Our target is a bacterial protein containing a HicB-like antitoxin domain: MPHYIAIVHKDDSSAYGISFPDLPGCFSAADGEGEILPNAMEALELYFEDVSDHPAPKGIEEVRAMPQIAADLTSGAYLIAVPYRFNGGKSQRVNITLPKGLLRLIDEEAARRKMTRSAFIGQAAEREVLE

Our starting binder is a nanobody, numbered sequentially along its chain: EVQLVESGGGLVQPGGSLTLSCAASGFNFARSIMAWYRQAPGKKRELVAGVIINGHTEYMDSVKGRFTISRDNAKNSVYLQMNSLRAEDTAVYYCAALLGSRDQRWYWGQGTLVTVSS

The two are predicted to dock like this:
């Protein structure tokens, strides 16, 4: 599961302000420490809601080395890693090859559950990937 | 109810300046993130500038050094000072707010048109 690095800002009178160096315009706000991570995760989901292209995240050392980030860290900002679950939104056509016997069992089970082959395969793969 | 009212748009010559203003109401302004976005015909809406907390701003690369975002918490207002305007800056400019206590969706004003042409 990929993580995007976020920088968290706070002064005495403000909410927590969160931005993502990898994702221009992705901002989040939180009133308390306990809301920082959940709100940042929601912001990522909303940012990618109508976008199919997901930039590769920078690692934490690469982000720390960015000049503006380095300056912000000196002023009391800090970094967090925010997980993003990529659900894919749109279906994409792919071609796969499976052993003949396995494919028959897949088709039998999909039929029994009143599902398409694709829906069954996707559901099974999701369980394996997200466990 | 969240309200964001932009003003200050208009026709300006290349190299000219404009100040956009946005008056906000219906939420805790001081605890929100404020931003300006713009949308040119046929293009997606894009961030122009954001102010996360006092003194922490983000600008798109093409406007750095020319545009300045600022906020006045006493007046519940956010401003965009636009200098050295170019034809490519022609767009509808939107005031936007992110409310940490409600949800992480942007709330939008109606927009103000900026046209840069000779």
């Amino acid at each position: 599961m990929p993580h995007y690095i976020a920088i968290v800002h706070k002064d005495d009178s403000s909410a927590y302000g969160i931005s993502f160096p990898d994702l221009p315009g992705c901002f989040s706000a939180a009133d308390g420490e306990g809301e920082i991570l959940p709100n940042a995760m929601e912001a990522l989901e909303l940012y990618f809601e109508d976008v199919s292209d997901h930039p590769a995240p920078k690692g934490i050392e690469e982000v720390r080395a960015m000049p503006q980030i380095a300056a912000d860290l000196t002023s009391g900002a800090y970094l967090i890693a925010v997980p993003y679950r990529f659900n894919g939104g749109k279906s994409q056509r792919v071609n796969i090859t499976l052993p003949k016997g396995l494919l028959r069992l897949i088709d039998e089970e999909a039929a029994r559950r009143k599902m398409t082959r694709s829906a069954f395969i996707g559901q099974a793969a999701e369980r394996e990937v997200l466990e | 109810e969240v309200q964001l009212v932009e003003s200050g748009g208009g026709l300006v010559q290349p190299g000219g300046s404009l100040t956009l203003s946005c008056a906000a109401s219906g939420f805790n302004f001081a605890r929100s993130i404020m931003a300006w976005y713009r949308q040119a015909p046929g293009k997606k809406r894009e961030l122009v500038a954001g102010v996360i907390i006092n003194g922490h701003t983000e600008y798109m690369d093409s406007v750095k050094g020319r545009f300045t975002i600022s906020r006045d918490n006493a007046k519940n207002s956010v401003y965009l000072q636009m200098n050295s305007l170019r034809a490519e800056d022609t767009a509808v400019y939107y005031c936007a707010a992110l409310l940490g206590s409600r949800d992480q969706r942007w709330y939008w004003g109606q927009g103000t048109l900026v046209t840069v042409s000779s």

All the structures and binding effects here are computed predictions, not measurements.

We begin with R31L and Q104E: predicted binding drops sharply. Originally, binder R31 forms a salt bridge with target D31, while binder Q104 hydrogen-bonds to target S28 and the A29 backbone. Leucine has no charge, and glutamate lacks glutamine's hydrogen-bond donor. Either loss could matter, but the variant cannot be placed reliably on the target.

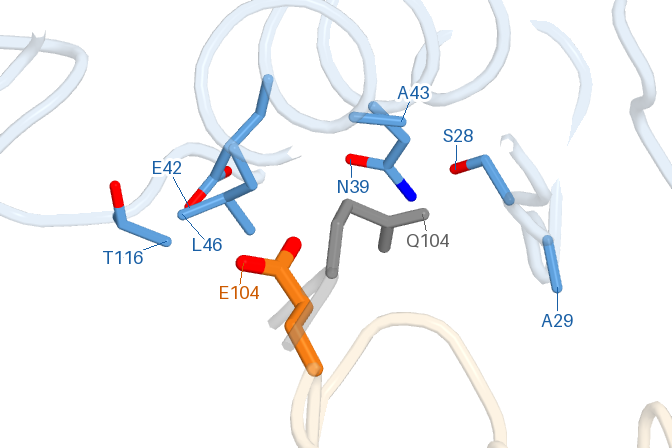
Q104E near target S28, A29 and E42, with the old side chain gray, the new one orange and target residues blue. Here and below, any dashes link polar atoms that lie close in one sampled model; the text follows the consensus of the predictions, so the two can differ.

The variant with Q104S and W106N is predicted to engage far less strongly than our baseline, still the starting design. Its position is uncertain too. Serine probably falls short of glutamine's partners, and asparagine removes the aromatic surface that lay against target F27.

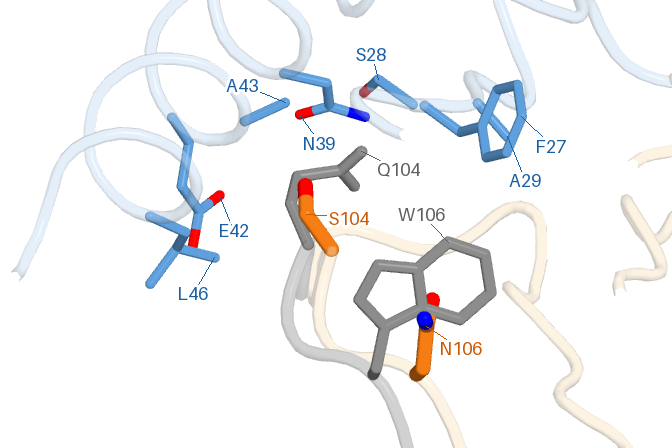
Q104S and W106N beside target F27, S28 and N39.

I53P with G100A strengthens predicted binding. Proline trades isoleucine's contact with target S14 for A15, and alanine rests against target A29 and A30, where glycine only grazed the surface. Both may also stiffen their loops. We carry the pair forward as the baseline.

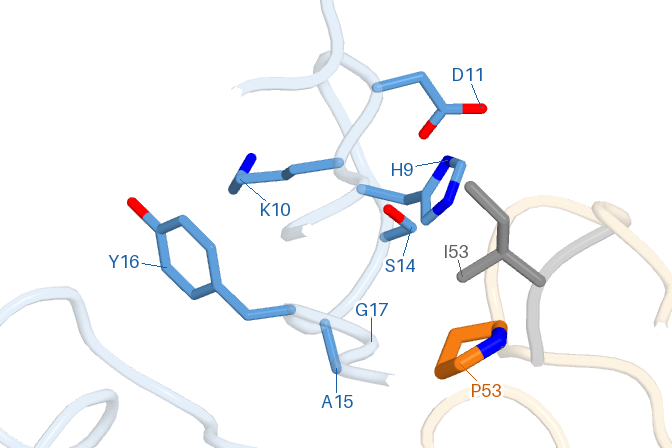
I53P beside target S14 and A15.

Now G50F and H56Q: modelled binding goes down steeply. Phenylalanine presses against target F27, which glycine hardly reached, and glutamine hydrogen-bonds to target H9 and D72. But binder Y37 and L47 lose contacts with target G25, suggesting that the added ring wedges the surfaces apart.

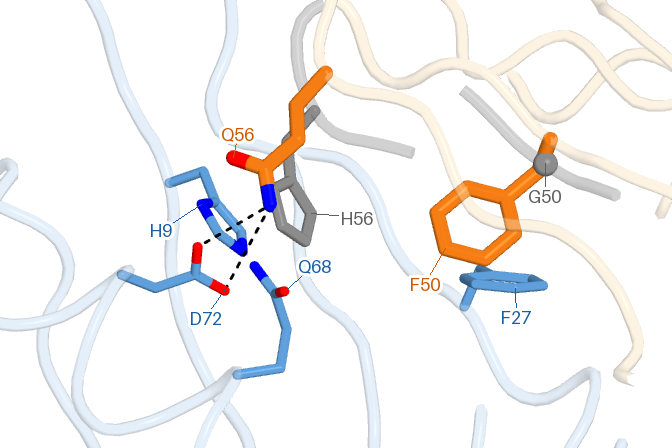
G50F and H56Q with target H9, F27 and D72.

The variant with I52F and A100I is expected to bind about as strongly as the baseline. Phenylalanine extends the contact to target I18 and S19, and isoleucine adds target A15 and D31. Meanwhile, binder I33 and L98 lose touch with target S28 and A29, respectively, perhaps cancelling the gains. We keep neither mutation.

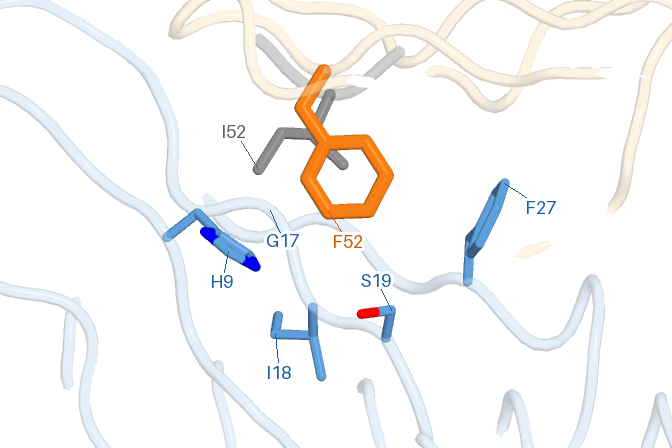
I52F among target H9, I18, S19 and F27.

H56Y with D103N leaves predicted binding essentially unchanged. Tyrosine keeps histidine's contact with target H9 and adds D72, while binder residue 103 merely brushes target E42, whether charged or neutral. The baseline stands.

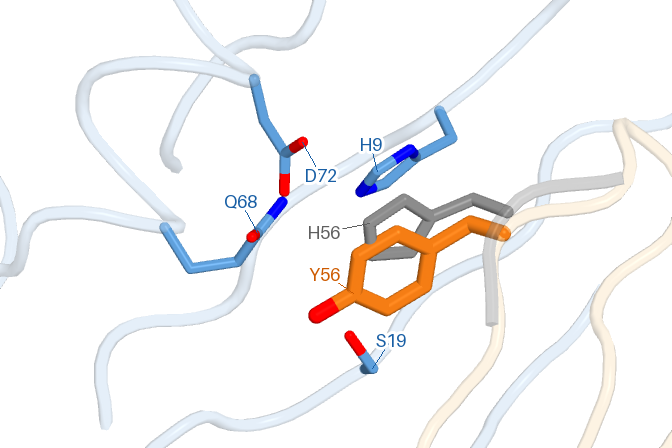
H56Y near target H9 and D72.

With I52F and H56G, computed binding stays about level, and so does our choice of baseline. Glycine gives up the contact with target H9, but binder N54 now meets that residue, and phenylalanine reaches target S19. These changes may offset each other.

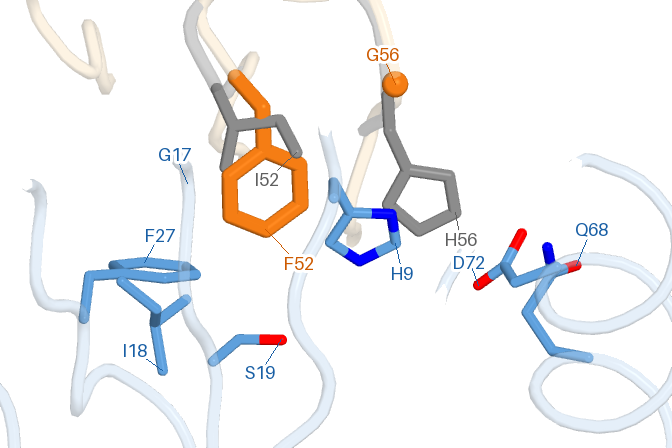
I52F and H56G with target H9, S19 and F27.

The variant with I33Y and P53I engages much more weakly in the prediction. Binder I33 spanned target F27, S28 and A29; tyrosine retains only F27, and binder I52 loses its hold on that ring. The restored isoleucine at 53 touches target S14 and A15. Crowding by tyrosine is plausible, though losing proline may contribute.

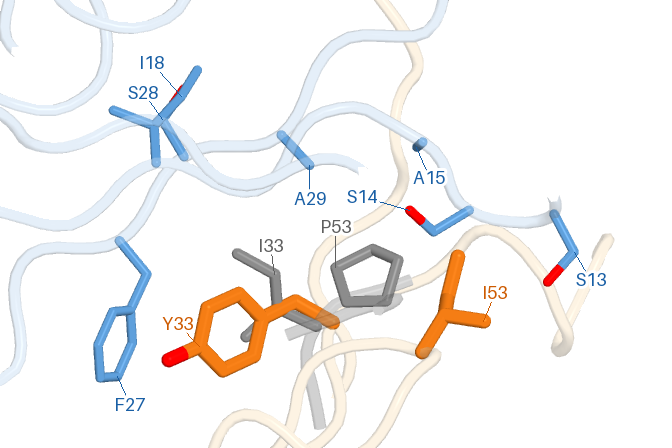
I33Y and P53I with target S14, A15 and F27.

R31W with E58T greatly weakens predicted binding. Tryptophan lies against target S14 and A15 but cannot replace arginine's salt bridge to target D31. Threonine, like glutamate before it, touches target F27. The missing charge pair is a suspect, although the two mutations are not separated.

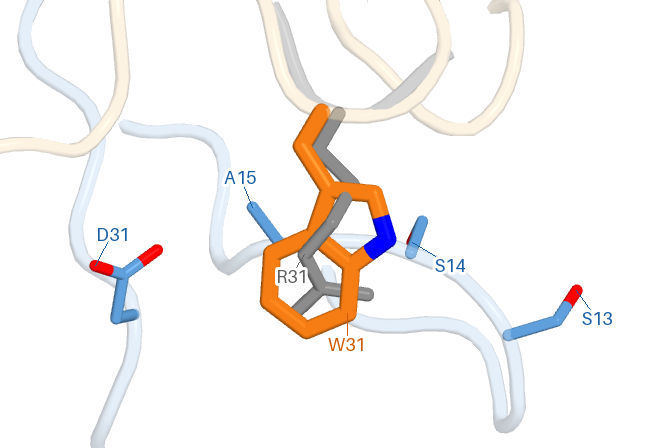
R31W near target S14, A15 and D31, with the old binder overlaid on the new pose.

Next, A100M and S101R: expected binding falls a long way. Methionine additionally reaches target A15, while arginine finds no stable partner, although serine sat near target D31. Binder I33, Y37 and I52 each lose a contact, so the extra bulk may disturb the wider fit.

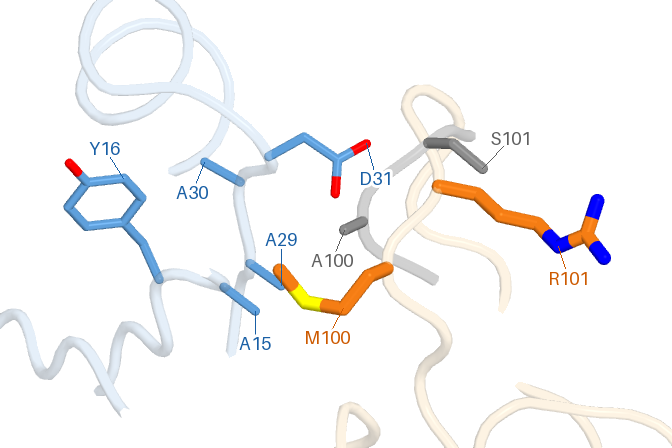
A100M and S101R beside target A15, A29, A30 and D31.

The variant with I33V and L98V is predicted to engage more strongly than the baseline, and replaces it. Both old side chains lay against target F27, S28 and A29. Now binder V33 touches only F27, and binder V98 just skims that strand. The contacts alone don't explain the gain; perhaps smaller side chains relieve crowding.

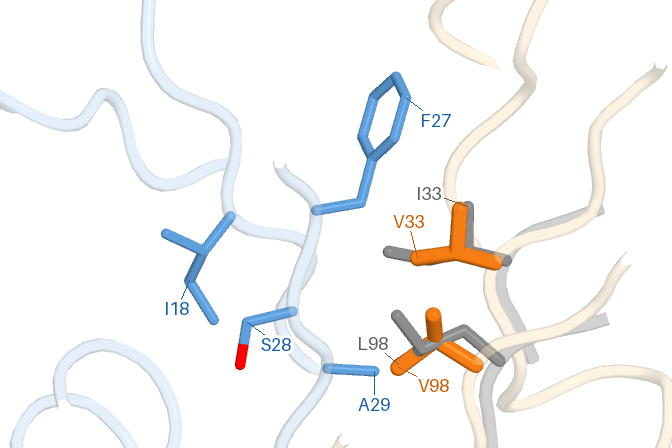
I33V and L98V facing target F27, S28 and A29.

G50H with P53M weakens modelled binding severely. Methionine spreads beyond target A15 to D11, Y16, G17 and A29. Histidine leans on target F27, while binder I52 and E58 lose contact with it. As with G50F, bulk at binder position 50 may displace its neighbours.

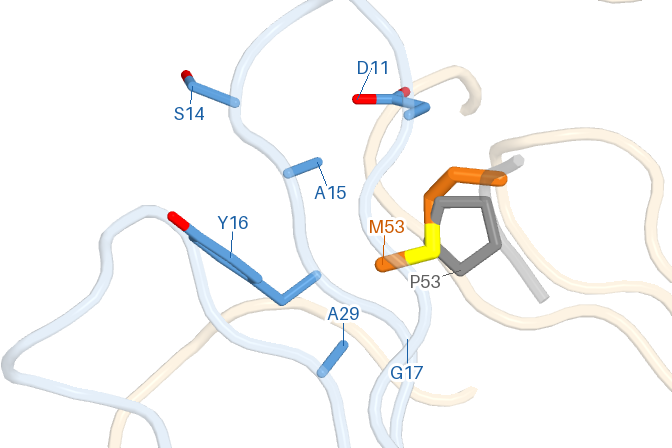
P53M among target D11, A15, Y16 and G17.

Take I52F and W106P: predicted binding goes up, and both join the baseline. Phenylalanine adds target I18 and S19 to isoleucine's contacts. Proline abandons target F27, yet binder A35 now reaches that ring, and binder Y37 and L47 settle against target G25 and P24. Since I52F brought no net gain with other partners, removing tryptophan may help the surfaces close.

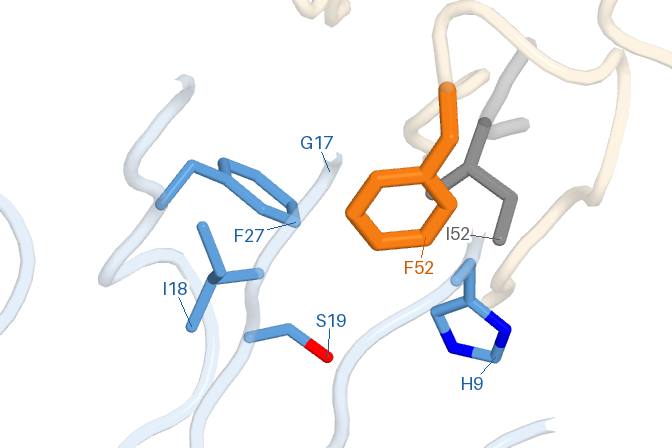
I52F with target G17, I18, S19 and F27.

The variant with P53F and V98Y is computed to bind less strongly than this baseline. Phenylalanine covers target S14 through G17, and tyrosine exchanges contact with target S28 for a hydrogen bond to the G25 backbone. However, binder A35 and Y37 lose their newly gained packing, again suggesting too much bulk.

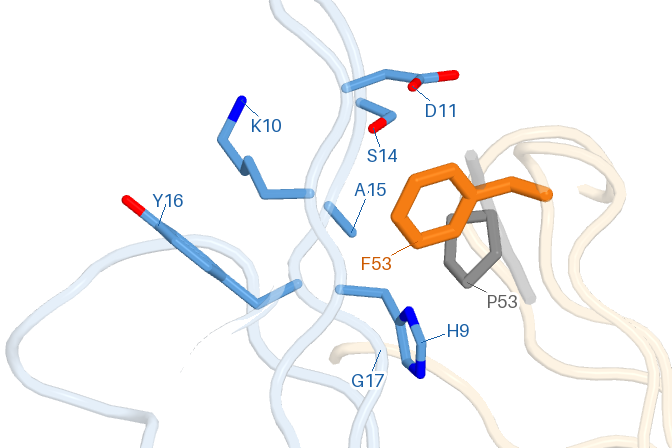
P53F beside target S14, A15, Y16 and G17.

R31P with L99E leaves predicted binding about the same, and neither is kept. Binder residue 99 only grazes target A29, before and after. Proline forfeits the salt bridge to target D31, while binder P53 gains contact with target G17. So losing that bridge is unlikely, by itself, to explain the drops with the earlier R31 variants.

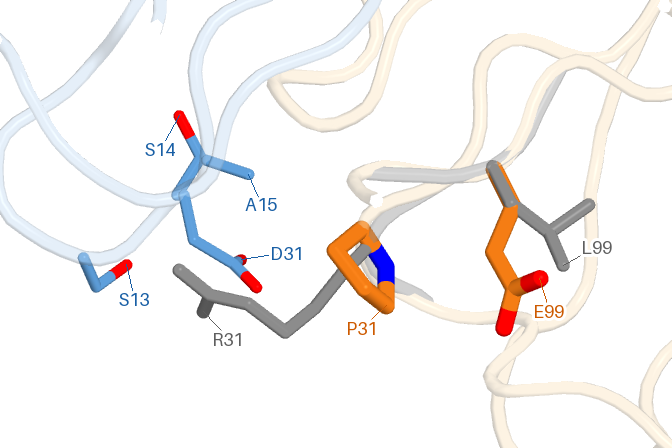
R31P and L99E with target A15 and D31.

The best design overall carries I33V, I52F, I53P, L98V, G100A and W106P, and is predicted to bind far better than the start: EVQLVESGGGLVQPGGSLTLSCAASGFNFARSVMAWYRQAPGKKRELVAGVFPNGHTEYMDSVKGRFTISRDNAKNSVYLQMNSLRAEDTAVYYCAAVLASRDQRPYWGQGTLVTVSS

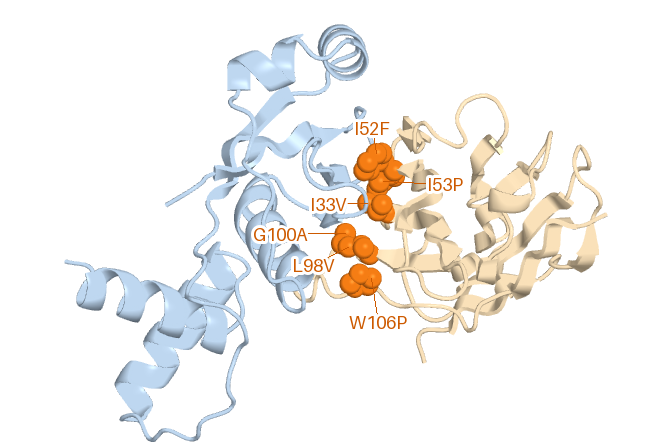
The final complex, with the target pale blue, the binder pale orange and mutated side chains as orange spheres.

So what does this target want? Mutations came in pairs, so individual preferences are inferences. Around target F27 through A30, the predictions favor small hydrophobic side chains: binder V33, A35, V98 and A100. They favor an aromatic ring at binder 52, spanning target H9, G17 through S19, and F27, when accompanied by proline at binder 106, and a compact proline at binder 53 beside target A15.

They also favor keeping binder Y37 and L47 against target G25, and glutamine at binder 104 for its hydrogen bonds to target S28 and A29. Binder H56 and the R31 salt bridge look more negotiable. Avoid large side chains at binder 33, 50, 53 and 98: in these models, a bigger residue's new contacts often come with losses elsewhere in the interface.